Q: What chemical problem does this site on Cx9C motif-containing protein 4, from flowering plants, pose for an antibody?

A: The site spreads over helices and loops where greasy side chains lie among acidic and basic ones. A binder has to cover the nonpolar surface without stripping water from charged groups and leaving them unpartnered. All structures and binding outcomes here are computed predictions, not measurements.

Q: The target sequence is: MAQASKEPCKKEACDIQACLSKNNFIPQKCLKVIELLDSCCAKCDYNSTHCASLSGLLKQKPKR

The starting Fv, numbered sequentially along each chain, is: VH: EVQLVQSGAEVKKPGSSVKVSCKASGYTFTNYGISWVRQAPGQGLEWMGEIDPEDGDTYYAQKFQGRVTITADESTSTAYMELSSLRSEDTAVYYCARLHGRFIGVPDYWGQGTLVTVSS VL: NFMLTQPHSVSESPGKTVTISCTRSSGDIGLGSVQWYQQRPGSAPTTVIYRYDQRFSGVPDRFSGSIDSSSNSASLTISGLKTEDEADYYCQSYDVDDGVMVFGGGTKLTVL

Here is the predicted structure of the unmutated complex.
Amino acid sequence: MAQASKEPCKKEACDIQACLSKNNFIPQKCLKVIELLDSCCAKCDYNSTHCASLSGLLKQKPKR
Amino acid sequence: EVQLVQSGAEVKKPGSSVKVSCKASGYTFTNYGISWVRQAPGQGLEWMGEIDPEDGDTYYAQKFQGRVTITADESTSTAYMELSSLRSEDTAVYYCARLHGRFIGVPDYWGQGTLVTVSS
Amino acid sequence: NFMLTQPHSVSESPGKTVTISCTRSSGDIGLGSVQWYQQRPGSAPTTVIYRYDQRFSGVPDRFSGSIDSSSNSASLTISGLKTEDEADYYCQSYDVDDGVMVFGGGTKLTVL
């Protein structure tokens, strides 16, 4: 279960960057890849520098 | 071991309020959200709202907006749900659940439930 | 918001396989996660499947979850059915745009 890797979730973080670049940096168009990064980060208990970008993205999430 | 222990059953009159507690143990309280879900007799599960204990942000189902208040006390690792202006249709078992994840919090551990009966 | 539709009841014999469906009315079943809960009479729900297909701690591997994009649905599959599996089962997902949790109506599983 635990990745035997330094800095897990790099691919998921890169996929978000690609999605944002393609969609004029509008996070609401990239919700699937954001969900995938969160799922990856949950598996490593958010212990990766690639999970730090989540806090910025979550701040742009629509209010309820 | 993760545990969520809820306060005991309550009998309330219409028009009153109830406040149910959910004491968490076995984990760092502020790292996980708490959601409140109720179940009327013979019915399914109905989401009421949730709180992020780290900053106190709350989210409520529209049906309960204005009647429900969810709070958390970090010093006692306890979340609370208060429902006001009670009616007979609010008779239900009220559950708290711990939420895992920072984008989408998914319920993982559940409290034992608190029966709230609203009758004249 | 969307609705999650489950059959009201399903039944099957011990040792057989049963599948419980959960169809999302709008949007994408693959966004917002899917959880499955088991609830025995008089008891609190317990998490069986989270994040589409992950078994929760202590859940036997005869329980599995899946999604199907073409029908916009999720499924809970229980193989090697046992009488102790008789319970109500709920699917649940999240409306990520509005930040609200959505439950299916529940399915009563009877093991004959």

Where does it sit?

A: VH F103, in CDR-H3, lies against target L31, I34, E35, D38, L58 and K61. The backbone of VH residues 102 to 104 hydrogen-bonds to target D38, while VL reaches target L31, K32, E35, S39 and R64. Each trial alters the best design so far, which is called the parent.

Q: Trial 1 is VH F103→K + VL G30→N + VL L31→M. Besides that phenylalanine, it changes two CDR-L1 residues: VL G30 has no steady contact, and VL L31 touches the target's own L31. Is binding tightened or loosened?

A: Loosened, by the look of the prediction, so the parent stays. The variant cannot be placed reliably. Putting a charged lysine against leucine and isoleucine is a plausible cost, but the three substitutions are not separated.

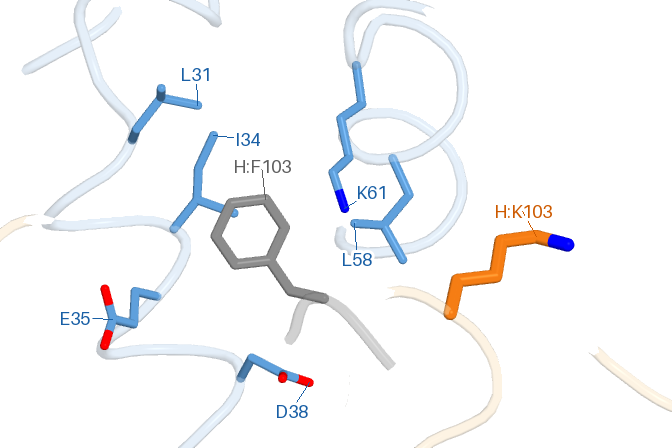
VH F103→K is laid onto the parent's pose near target L31, I34 and L58, with the old side chain gray, the new one orange and target residues blue. These views use one predicted model apiece and draw its polar contacts as dashes; the text counts only contacts that most of the models share.

Q: Trial 2 is VH Y59→R + VH F103→W + VL G32→K. VH Y59, in CDR-H2, rests on target R64, VH F103 covers the nonpolar patch, and the VL G32 backbone bonds to target E35. Is binding better, or not?

A: Not. It is predicted to be worse, with no trustworthy pose. Arginine may repel target R64, or tryptophan may be too bulky for the patch. The parent is unchanged.

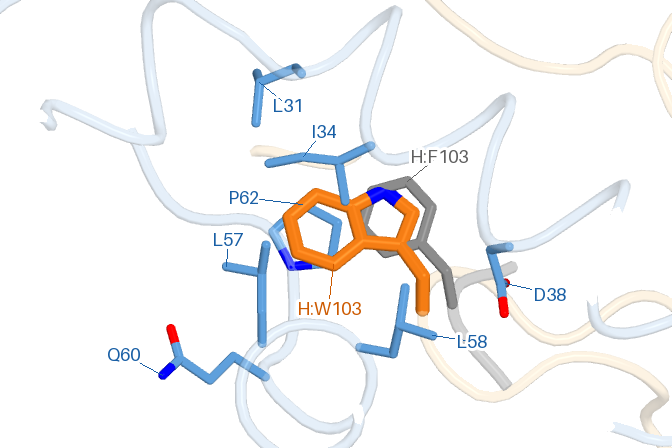
VH F103→W is shown with target L31, I34, D38 and L58.

Q: Trial 3 is VH Y32→F + VH F103→M + VL G30→E. Neither VH Y32, in CDR-H1, nor VL G30 has a steady contact, whereas VH F103 sits on the patch. Does this variant enhance binding?

A: Yes, it greatly enhances predicted binding, and it becomes the parent. The pose shifts, and VH F32 settles against target A42, D45 and Y46. VH M103 keeps target L31, I34, E35 and L58, along with the backbone bond to D38, while VL E30 only grazes target K32.

VH T28, N31 and H100 gain contacts with target D45, Y46 and S39 respectively, and VL L31 and S33 lose theirs. Bringing CDR-H1 onto the target probably helps, though this trial alone credits no single substitution.

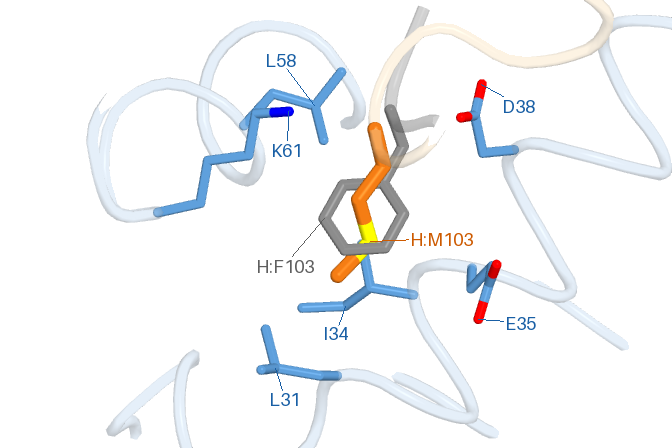
VH F103→M is shown with target L31, I34, E35, D38 and L58.

Q: Trial 4 is VH N31→V + VH F32→I + VH M103→V. VH N31 hydrogen-bonds to target D45 and touches Y46, and the other two make the contacts just described. Does this weaken or strengthen binding?

A: It weakens predicted binding sharply and is dropped. No dependable pose emerges. Valine cannot make asparagine's side-chain hydrogen bonds, and these short, branched side chains may not reach their partners.

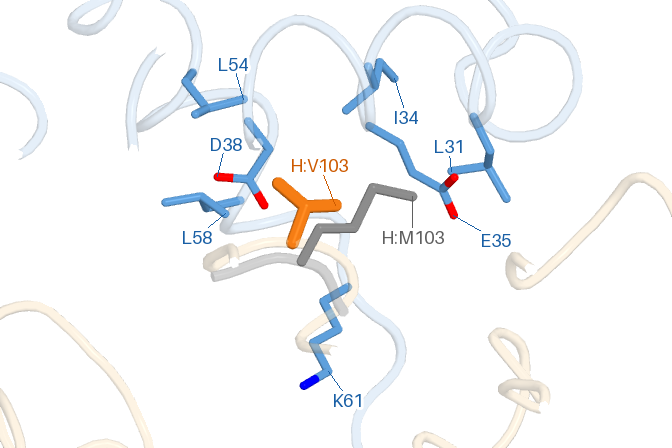
VH M103→V is shown with target L31, I34, E35 and L58.

Q: Trial 5 is VH H100→Q. This CDR-H3 histidine hydrogen-bonds to target S39 and leans on A42. Can the substitution be regarded as beneficial?

A: No, it is predicted to be highly detrimental, and histidine stays. The pose is too uncertain to read contacts from. Since glutamine can also hydrogen-bond, the flat ring may be what it fails to replace.

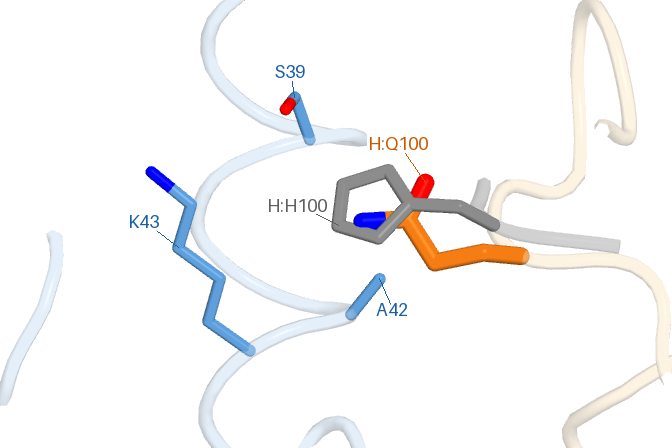
VH H100→Q is shown with target S39, A42 and K43.

Q: Trial 6 is VH H100→F, replacing the same histidine beside target S39 and A42. Is binding tightened or loosened?

A: Tightened, by the look of the prediction, and this is the new parent. VH F100 gives up the hydrogen bonds but lies across target S39, A42 and K43, and VH M103 adds packing against target D38. Taken with the glutamine result, this suggests that a ring lying on the helix is worth more here than polar bonds.

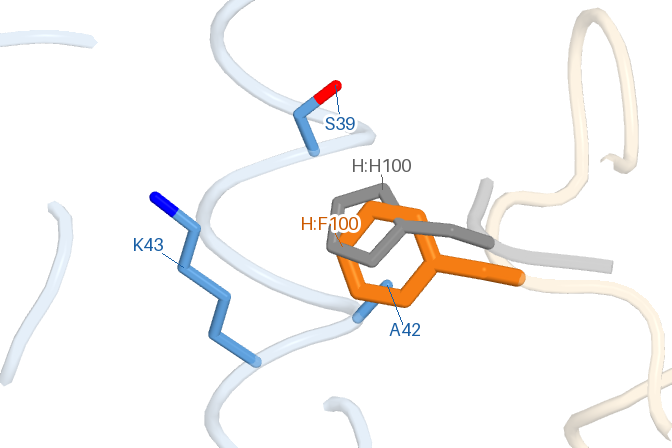
VH H100→F is shown with target S39, A42 and K43.

Q: Trial 7 is VH F32→Y, restoring the starting residue where phenylalanine touches target A42, D45 and Y46. Is binding better after that, or not?

A: Not. It is predicted to be far worse, with no reliable pose, so phenylalanine remains. The only difference is a hydroxyl, which may be hard to fit, or costly to take out of water, where the ring meets the target.

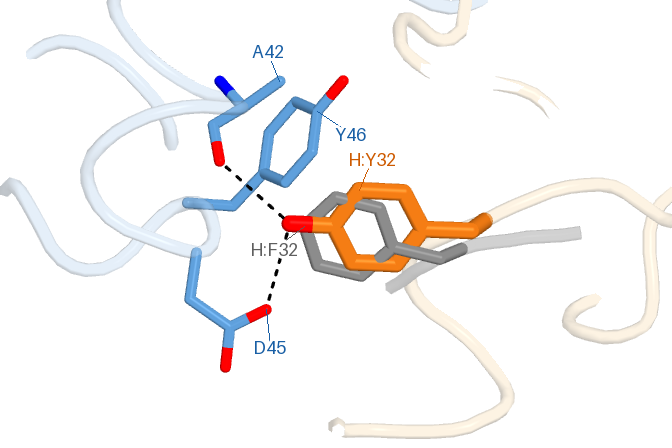
VH F32→Y is shown with target A42, D45 and Y46.

Q: Trial 8 is VH R102→H. This arginine rests on target Y46, and its backbone bonds to target D38, Y46 and K61. Does the variant enhance binding?

A: No, it reduces modelled binding and is not kept. Histidine preserves the contacts with target D38 and Y46 but loses the bond to K61. VH M103 also leaves target L31, although VH E54 gains a salt bridge to target K59. The shorter side chain may seat the loop less well.

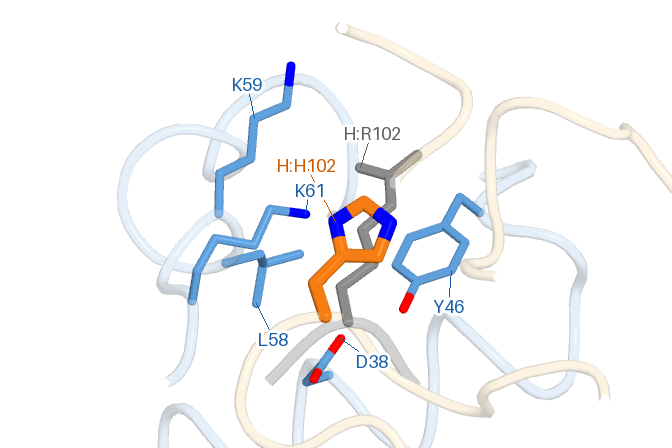
VH R102→H is shown with target D38, Y46, K59 and K61.

Q: Trial 9 is VH N31→H + VH G105→P. The asparagine bonds to target D45 and touches Y46, while the CDR-H3 glycine has no lasting contact. Does the pair weaken or strengthen binding?

A: It strengthens predicted binding, and both substitutions pass into the parent. VH H31 makes the same kinds of contact as asparagine, and VH P105 still has no steady partner. VH I104 gains packing on target E35 as VH M103 loses its packing on target D38. These contacts do not clearly explain the gain. Proline may stiffen the loop, but its effect is not isolated.

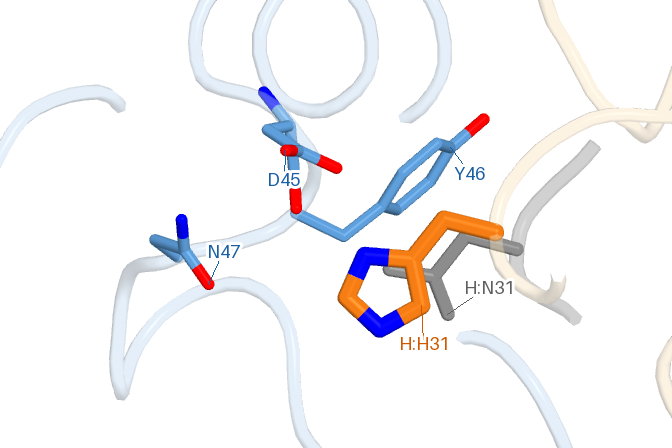
VH N31→H is shown with target D45, Y46 and N47.

Q: Trial 10 repeats VH F32→Y in this parent, where the ring still meets target A42, D45 and Y46. Can it be regarded as beneficial here?

A: No, it is again computed to be strongly detrimental, and the parent stands. Tyrosine does hydrogen-bond to target D45 and the A42 backbone, and it touches Y46. But the pose shifts: despite some new contacts elsewhere, VH T28 and R102 lose backbone bonds to target D45 and Y46 respectively, and VH M103 leaves target L31. Accommodating the hydroxyl seems to cost more than its bonds return.

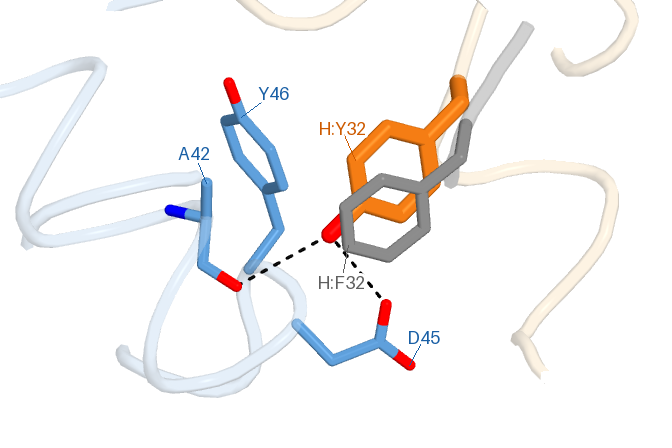
VH F32→Y is shown beside target A42, D45 and Y46.

Q: Trial 11 is VH F100→L + VH G101→K. The ring covers target S39, A42 and K43, and the glycine just brushes target D38, A42 and Y46. Is binding tightened or loosened?

A: Much loosened, going by the prediction, so neither is kept. There is no credible pose to inspect. Loss of the ring could be responsible, as could forcing lysine into a space that glycine occupies.

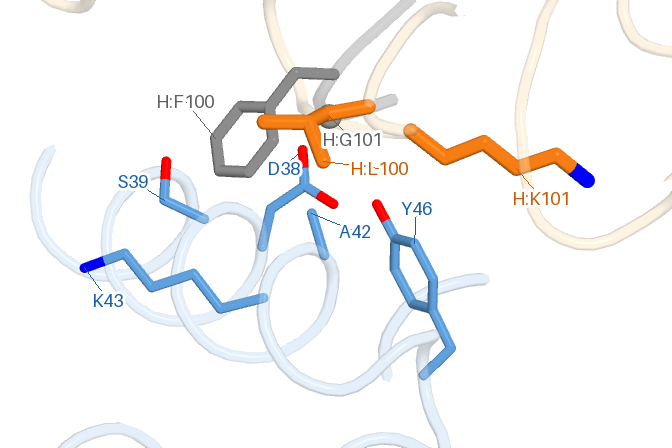
VH F100→L + VH G101→K is laid onto the parent's pose near target D38, S39, A42, K43 and Y46.

Q: Trial 12 is VH F100→W + VH M103→Y. It changes that same ring, and the methionine lying on target L31, I34, E35 and L58. Is binding better, or not?

A: Not. It is expected to be far worse, and the parent holds. VH W100 touches target S39 and A42 but misses K43. VH Y103 meets target L31, I34 and Q60, with backbone bonds to D38 and L58. CDR-H1 loses contacts with target D45 and Y46, and VH R102 comes near the like charge of target K59. The larger rings together may push their neighbours out of place.

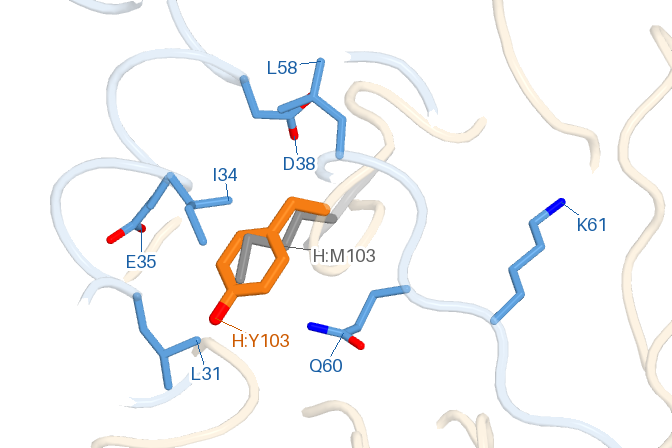
VH M103→Y is shown with target L31, I34, D38, L58 and Q60.

Q: Trial 13 is VH H31→N + VH R102→K + VH M103→F. The histidine engages target D45 and Y46, the arginine lies on target Y46 and L58, and the methionine covers the nonpolar patch. Does this variant enhance binding?

A: No, it reduces predicted binding and is set aside. Asparagine and lysine retain their predecessors' contacts, and phenylalanine adds packing on target D38 and K61, while VH I104 loses target E35. The contacts offer little explanation, and touching more residues evidently need not help.

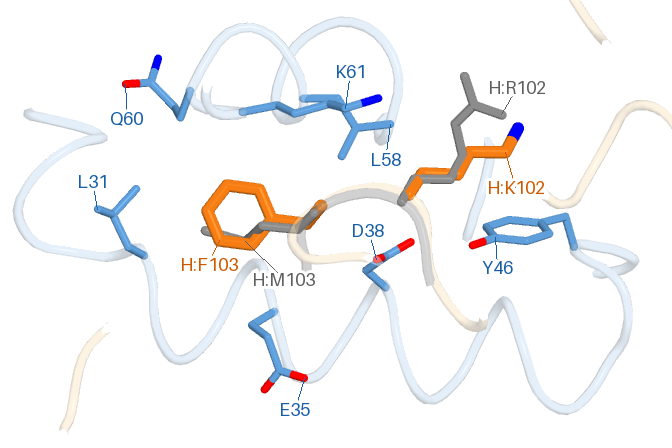
VH M103→F + VH R102→K is shown with target L31, E35, D38, Y46, L58 and K61.

Q: Trial 14 is VH H31→Y. The histidine bonds to both the backbone and side chain of target D45 and rests on Y46. Does this weaken or strengthen binding?

A: It weakens modelled binding greatly, so histidine stays. Tyrosine touches target D45 and Y46 but makes neither hydrogen bond, and VH R102 loses its backbone bond to target Y46. Asparagine and histidine both bond to target D45, which suggests that this position needs a compact polar partner for it.

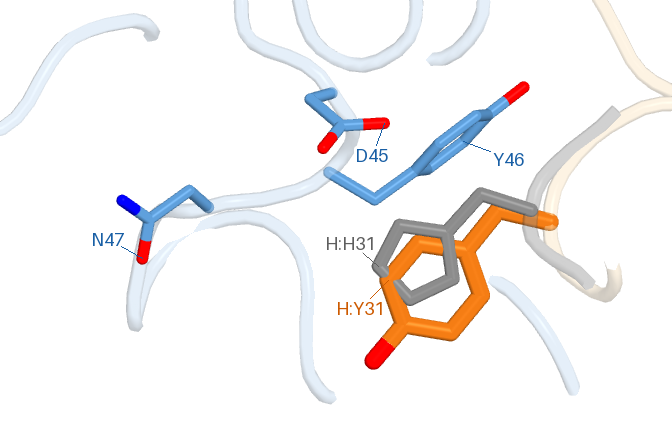
VH H31→Y is shown with target D45, Y46 and N47.

Q: Trial 15 is VH T28→S + VH F100→E + VH G101→K. The threonine bonds to target D45, the ring covers target S39, A42 and K43, and the glycine skims target D38, A42 and Y46. Can these be regarded as beneficial?

A: No, together they are predicted to be severely detrimental, and the parent is retained. The variant finds no convincing pose. Two charged side chains replacing a ring and a glycine probably fit poorly against the helix, though serine may contribute too.

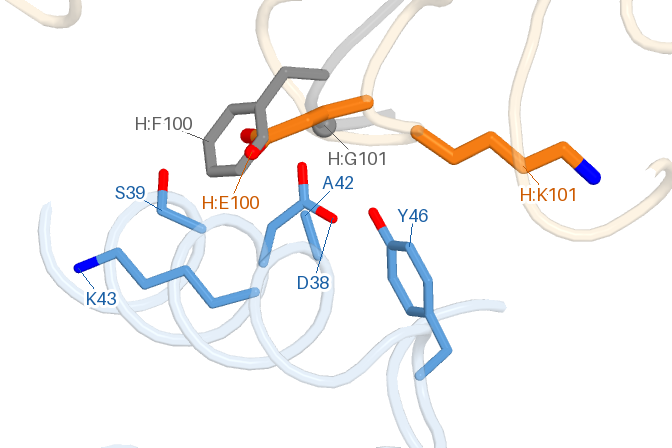
VH F100→E + VH G101→K is laid onto the parent's pose near target D38, S39, A42, K43 and Y46.

Q: Which design comes out best overall?

A: The one from trial 9, which has a confidently modelled interface and far better predicted binding than the start. It carries VH N31→H + VH Y32→F + VH H100→F + VH F103→M + VH G105→P + VL G30→E.

Its sequence is: VH: EVQLVQSGAEVKKPGSSVKVSCKASGYTFTHFGISWVRQAPGQGLEWMGEIDPEDGDTYYAQKFQGRVTITADESTSTAYMELSSLRSEDTAVYYCARLFGRMIPVPDYWGQGTLVTVSS VL: NFMLTQPHSVSESPGKTVTISCTRSSGDIELGSVQWYQQRPGSAPTTVIYRYDQRFSGVPDRFSGSIDSSSNSASLTISGLKTEDEADYYCQSYDVDDGVMVFGGGTKLTVL

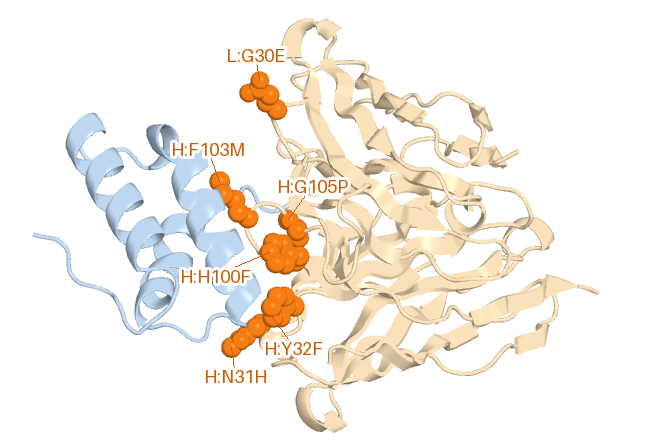
The whole final complex is shown with the target pale blue, the binder pale orange and the side chains that differ from the start as orange spheres.

Q: What does this target want from a binder?

A: The predictions favor an interface carried mainly by CDR-H1 and CDR-H3. The clearest preferences are for phenylalanine at VH 32, against target A42, D45 and Y46, and at VH 100, against target S39, A42 and K43. They also favor a compact hydrogen-bonding residue at VH 31, joining VH T28 on target D45, and arginine over histidine at VH 102, whose backbone bonds to target D38, Y46 and K61.

Flexible, nonpolar methionine at VH 103 appears to suit the patch of target L31, I34 and L58. That preference, like those for glycine at VH 101 and proline at VH 105, rests only on combined substitutions. VL R51 supplies a salt bridge to target E35.

The predictions argue most directly against tyrosine at VH 31 or 32 and glutamine at VH 100. Less directly, they disfavor charges at VH 100, 101 or 103 and bulkier rings at VH 100 or 103. Overall, they favor side chains that fit without disturbing the backbone hydrogen bonds around them.